Q: The target is the Retrotransposon Copia-like N-terminal domain-containing protein from Mesangiospermae.

Target sequence: MANTSVPKYQYPANLNVANFVSLKLSSTNYLLWETQVLSLIESQDLLGFVTGDTIPPYTKITDANNTNIIPNPDLAAWTRTDRLVKAWITATISEEALGVVVGLKTSHDVWSALQNAFSQGSQAREFELLLKLQEKKKDSTPLSTISRTSRLYVMG

Starting binder: NEEEEEEEDKEQIKFIMKQIDKLDSDERKELKKYVKSKASDPEIRKLLKALIDGDEEMLENMPRRGRRKLREVLNIFLDFLAKLEEEKKEREKQ

All structures and binding outcomes here are computed predictions, untested by experiment.

Trial 1 changes the binder's leucine 74 to tyrosine and aspartate 79 to glutamate, both in helix 5. What happens?

A: The pair is predicted to diminish binding greatly. Originally, Leu74 rests against the target's Tyr58, and Asp79 forms a salt bridge with its Lys60. The variant cannot be placed reliably. A bulkier ring or a longer acid may fit poorly here, but neither can be blamed alone.

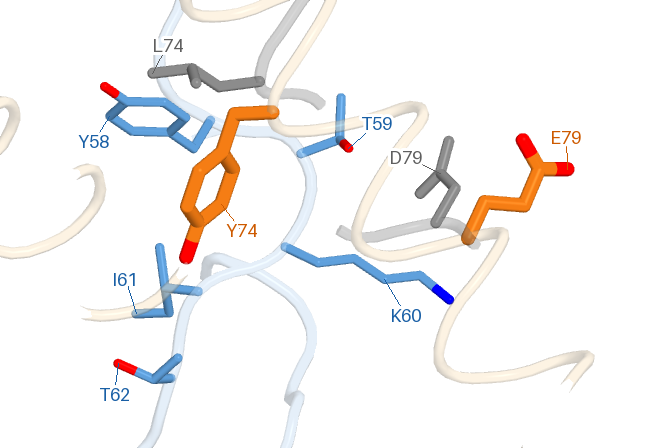
Leucine 74 to tyrosine and aspartate 79 to glutamate, with old side chains gray, new ones orange, and target residues, including Tyr58 and Lys60, blue. Only one of the repeated predictions is pictured each time, with dashes for its possible hydrogen bonds; the text counts only contacts that most of the models share.

Q: What about trial 2, arginine 68 to aspartate in helix 5?

A: It comes out behind the starting design in the prediction. Arg68 lies against the target's Pro56 and His108 and hydrogen-bonds to its Thr106. With aspartate, no dependable arrangement emerges, perhaps because a short acid cannot span that patch.

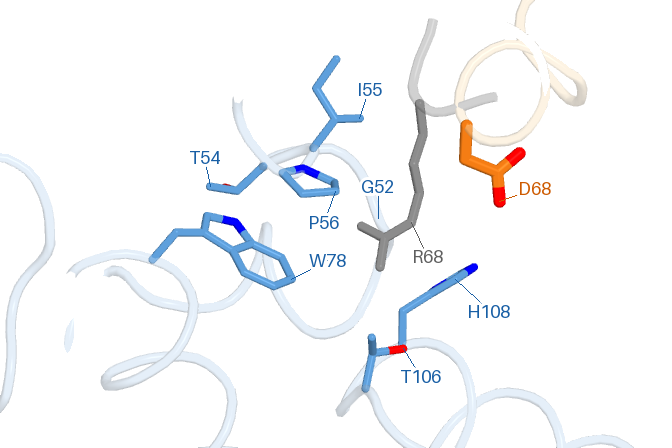
Arginine 68 to aspartate, near target Pro56, Thr106 and His108.

Q: Trial 3 combines asparagine 1 to aspartate, at the binder's tip, with arginine 64 to lysine in helix 5. How does it fare?

A: Predicted binding is about unchanged. Position 1 has no stable contact either way. Lys64 drops arginine's hydrogen bond to the backbone of target Asp53. Meanwhile, binder Arg68 loses its bond to target Thr106, and binder Arg67 meets target Ile55, possibly compensating.

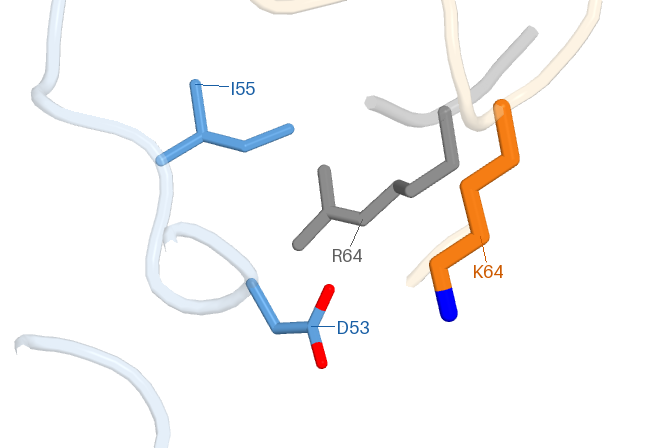
Arginine 64 to lysine, near target Asp53 and Ile55.

Q: And trial 4, glutamate 5 to phenylalanine in helix 1?

A: It comes out roughly level in the prediction. The ring settles against target Ile55, which glutamate only grazes, but binder Arg64 and Arg68 lose their hydrogen bonds to target Asp53 and Thr106. These changes may cancel.

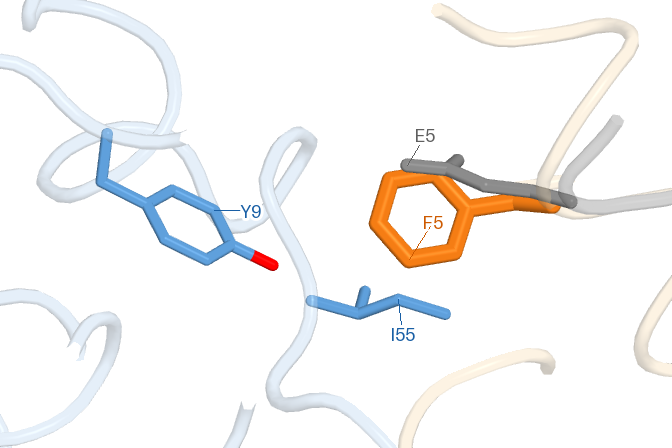
Glutamate 5 to phenylalanine, near target Tyr9 and Ile55.

Q: Trial 5 pairs glutamate 8 to glutamine, in helix 1, with arginine 64 to lysine. What follows?

A: The variant is about as likely to bind, by the model. Gln8, like glutamate, leans on target Tyr58. Lys64 again lacks the bond to target Asp53, suggesting that bond is dispensable. Binder Arg68 switches its hydrogen bond from target Thr106 to the backbone of target Gly52.

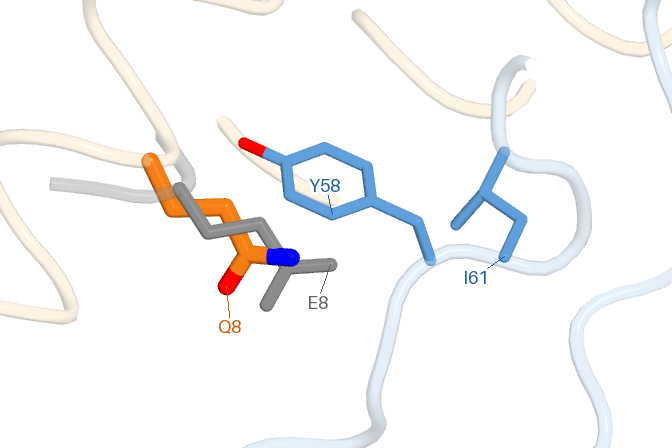
Glutamate 8 to glutamine, near target Tyr58 and Ile61.

Q: What does asparagine 1 to leucine do in trial 6?

A: It makes little difference to the prediction. Polar or hydrophobic, this terminal residue has no lasting contact with the target.

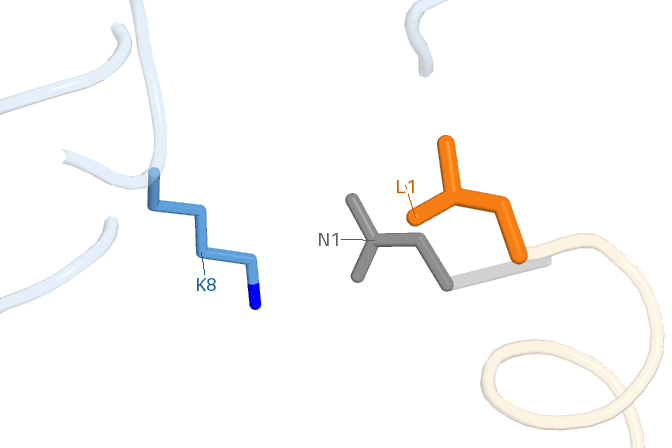
Asparagine 1 to leucine, with target Lys8.

Q: Trial 7 changes glutamine 12 to glutamate, in helix 1, and arginine 68 to serine. What is the result?

A: It falls far behind in the prediction, leaving the starting binder as the best design so far. There, Gln12 touches target Tyr58, and Arg68 reaches target Pro56, Thr106 and His108. The variant has no trustworthy placement. Added negative charge, lost reach or both could be responsible.

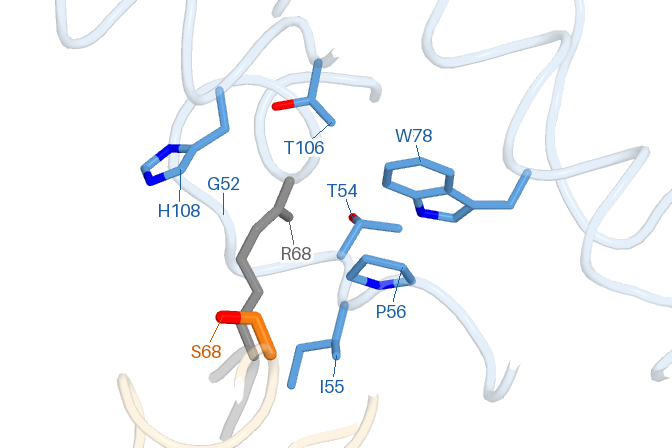
Arginine 68 to serine, with the variant overlaid on the earlier design's pose near target Pro56, Thr106 and His108.

Q: How about trial 8, isoleucine 16 to valine in helix 1?

A: This mutation is predicted to boost binding and gives the best design so far. Valine is one carbon smaller, but neither residue consistently touches the target, so the contacts do not explain the gain.

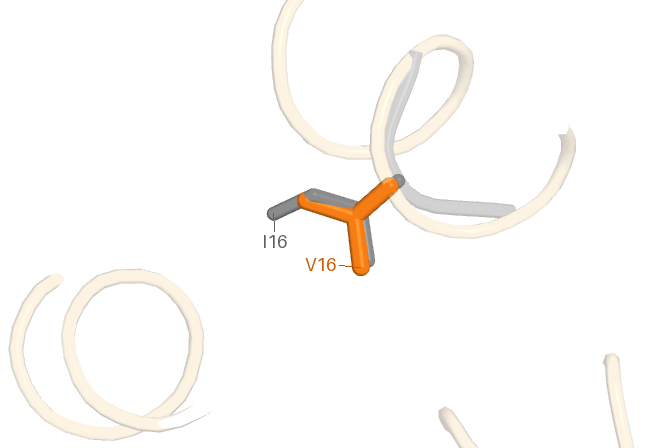
Isoleucine 16 to valine, with no target residue close enough to draw.

Q: With Val16 in place, trial 9 changes glutamate 11 to histidine, also in helix 1. How does that compare?

A: It comes out ahead in the prediction and is kept. Glutamate has no steady partner on the target, whereas histidine hydrogen-bonds to the target's Thr62 and Asn66. Its ring nitrogens can donate or accept hydrogen bonds, which probably suits these neutral polar residues.

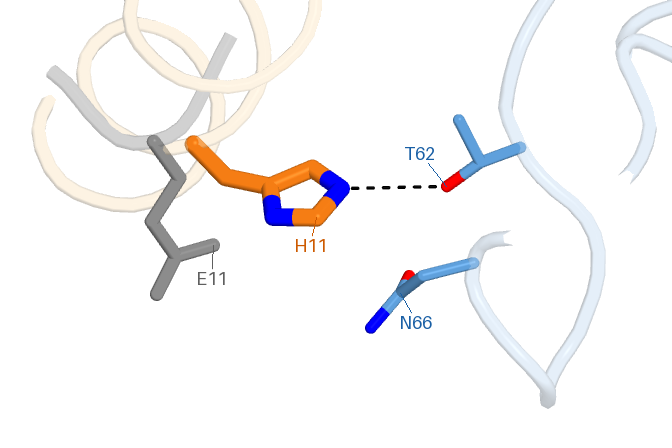
Glutamate 11 to histidine, near target Thr62 and Asn66.

Q: Trial 10 takes alanine 82 to tyrosine in helix 5. What is the effect?

A: Predicted binding stays much the same, so alanine remains. Tyrosine keeps alanine's contacts with target Lys60 and Ile69 and adds target Pro71. Binder Asp79 gains a hydrogen bond to target Thr59, and binder Leu81 meets target Ile69. However, binder His11 loses its bond to target Asn66, which may offset the additions.

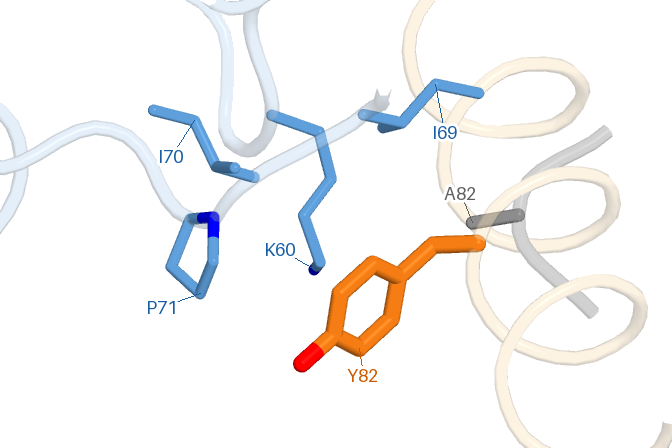
Alanine 82 to tyrosine, near target Lys60, Ile69 and Pro71.

Q: What about trial 11, glutamate 8 to alanine with lysine 89 to glutamine?

A: This variant is less likely to bind, by the model. Ala8 only brushes target Tyr58, although binder Gln12 gains a hydrogen bond to the backbone of target Lys60. Position 89, in helix 5, has no stable contact either way. Lost packing at position 8 is a plausible cause, though that mutation is not tested alone.

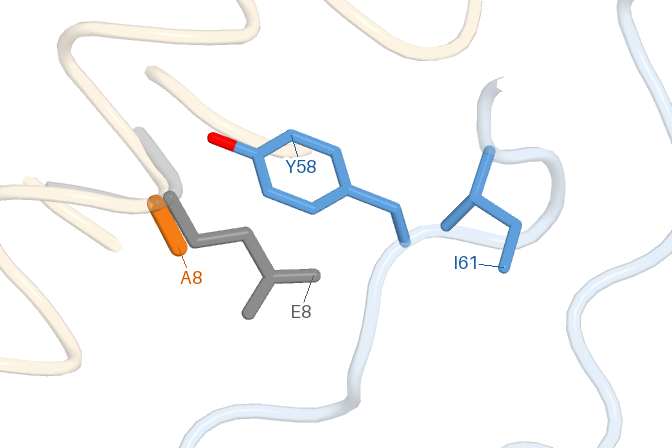
Glutamate 8 to alanine, near target Tyr58 and Ile61.

Q: Trial 12 combines glutamate 8 to glutamine with glutamine 12 to methionine. Where does it land?

A: Ahead in the prediction, so both join Val16 and His11 in the best design so far. Both positions still press against target Tyr58, while binder Ala82 loses contact with target Ile69. Flexible, hydrophobic methionine may suit the aromatic ring. Gln8 appears without benefit in trial 5, but in a different background, so the credit belongs to the pair.

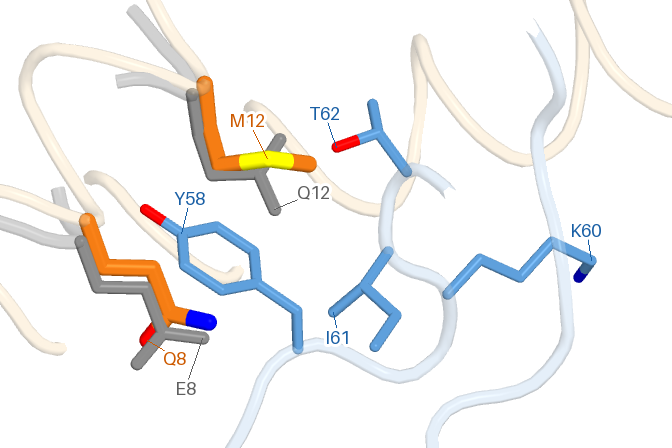
Glutamine 12 to methionine and glutamate 8 to glutamine, near target Tyr58, Lys60 and Ile61.

Q: And leucine 74 to isoleucine in trial 13?

A: The prediction hardly moves, and leucine stays. Both isomers sit against target Tyr58, and binder Met12 picks up target Ile61. The site seems to tolerate different branching at the same size.

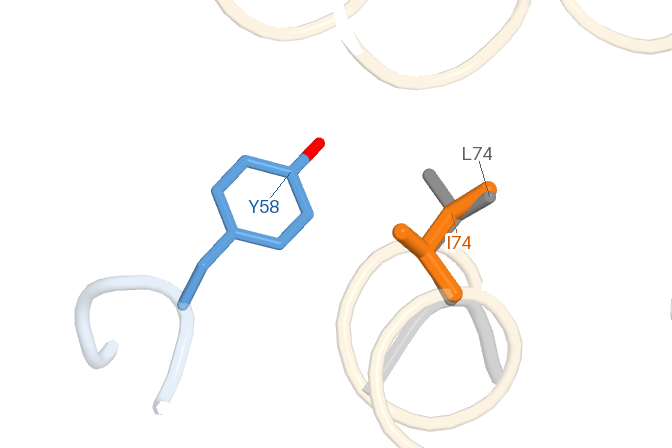
Leucine 74 to isoleucine, beside target Tyr58.

Q: Trial 14 couples isoleucine 52 to leucine, in helix 3, with leucine 74 to isoleucine. What happens?

A: It roughly ties the best design so far in the prediction. Neither residue at position 52 steadily engages the target, and the other contacts mirror trial 13.

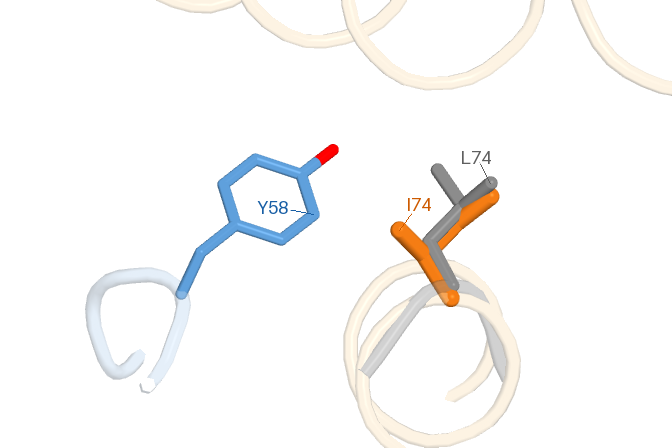
Leucine 74 to isoleucine in this variant, beside target Tyr58.

Q: How does trial 15, arginine 68 to leucine, turn out?

A: It is predicted to diminish binding. Leucine retains the contact with target Pro56 but loses target His108 and Thr106. Hydrophobic bulk apparently cannot replace arginine's length and charged, hydrogen-bonding tip.

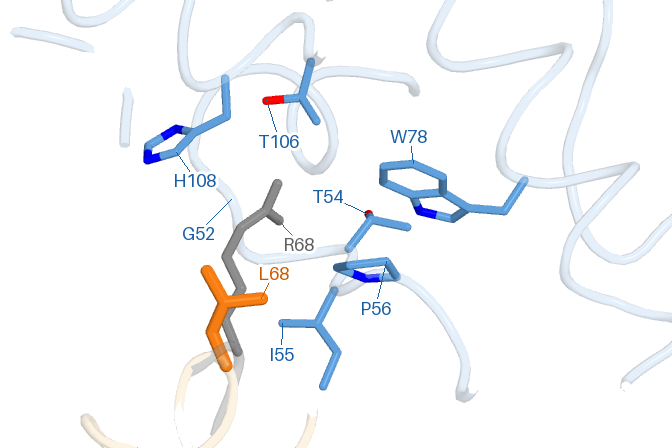
Arginine 68 to leucine, near target Pro56, Thr106 and His108.

Q: Trial 16 changes alanine 82 to glycine. What does that do?

A: Binding becomes less likely, by the model. Alanine rests on target Lys60, whereas glycine merely skims target Ile69. Removing the methyl group may cost both packing and helix stability.

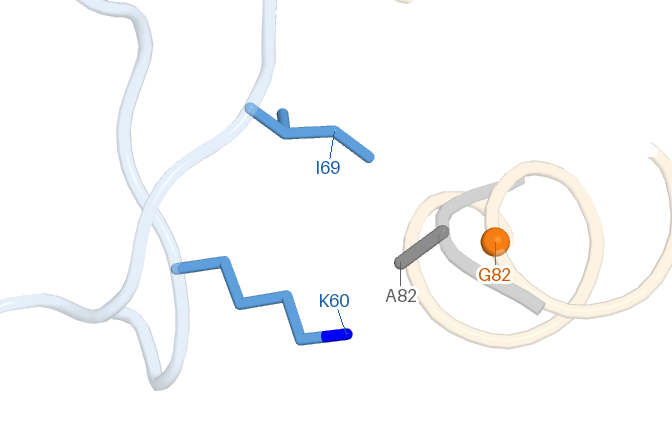
Alanine 82 to glycine, near target Lys60 and Ile69.

Q: What about trial 17, leucine 74 to isoleucine with glutamate 85 to glutamine, both in helix 5?

A: They come out about even in the prediction and are not kept. Glu85 only grazes target Asn68, while Gln85 hydrogen-bonds to the backbone of target Thr67 and Ile69 and lies against the latter. Ile74 stays on target Tyr58, and binder Met12 and Ala82 gain target Ile61 and Ile69, respectively. The contacts do not explain why no benefit follows.

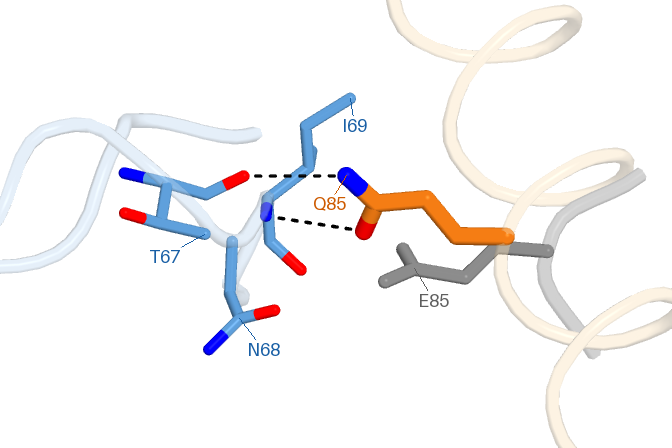
Glutamate 85 to glutamine, near target Thr67, Asn68 and Ile69.

Q: Trial 18 pairs aspartate 21 to lysine, in helix 1, with glutamate 85 to glutamine. How does it fare?

A: Predicted binding is essentially unchanged, so neither is kept. Position 21 has no stable target contact with either charge. Gln85 now rests against target Asn68 and hydrogen-bonds to the backbone of target Ile69. Binder Arg64 gains a salt bridge with target Asp53, and binder Ala82 regains target Ile69. The new polar contacts may only repay the cost of displacing water.

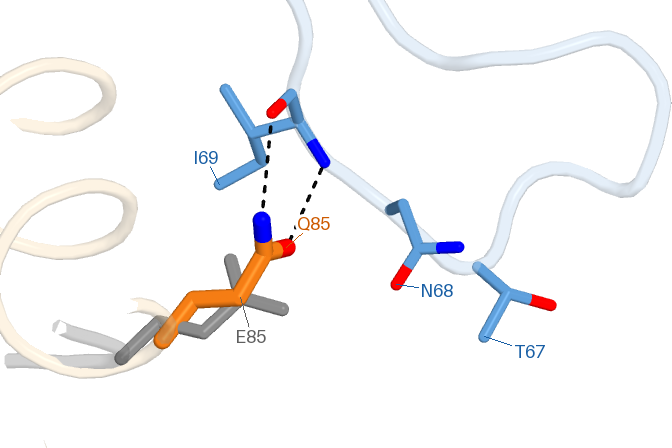
Glutamate 85 to glutamine in this variant, near target Thr67, Asn68 and Ile69.

Q: Which design is best overall?

A: The one from trial 12, which comes out far ahead of the start in the prediction and has a confidently modelled interface. It carries glutamate 8 to glutamine, glutamate 11 to histidine, glutamine 12 to methionine and isoleucine 16 to valine.

Final binder: NEEEEEEQDKHMIKFVMKQIDKLDSDERKELKKYVKSKASDPEIRKLLKALIDGDEEMLENMPRRGRRKLREVLNIFLDFLAKLEEEKKEREKQ

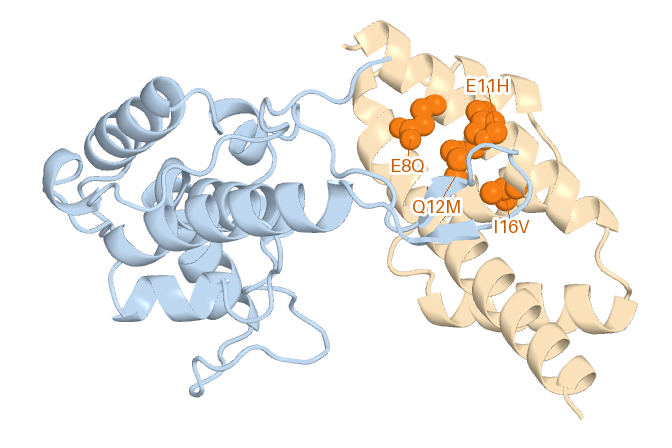
The whole final complex, with the target pale blue, the binder pale orange, and side chains that differ from the start as orange spheres.

Q: What does this target want from a binder?

A: The predictions favor surrounding the target's Tyr58 from two helices. Binder helix 1 supplies packing from Gln8 and Met12 and a hydrogen bond from Asp9. Helix 5 adds Arg71 and Asn75, which also bond to the target's backbone, and an aliphatic leucine or isoleucine at 74.

They also favor long, charged Arg68 across the target's Pro56, Thr106 and His108, hydrogen-bonding His11 facing its Thr62 and Asn66, and, for unclear reasons, valine at binder position 16. Hydrophobic binder residues Phe15 and Leu78 cover target Ile69, while the binder's acidic Asp79 and small Ala82 meet target Lys60.

The predictions disfavor shortening binder Arg68 or putting glycine at 82. Binder Ala8, Glu12, Tyr74 and Glu79 are suspect, though each appears only alongside another mutation. Extra contacts from binder positions 5, 82 and 85 bring no clear predicted gain, so a larger interface is not necessarily a better one.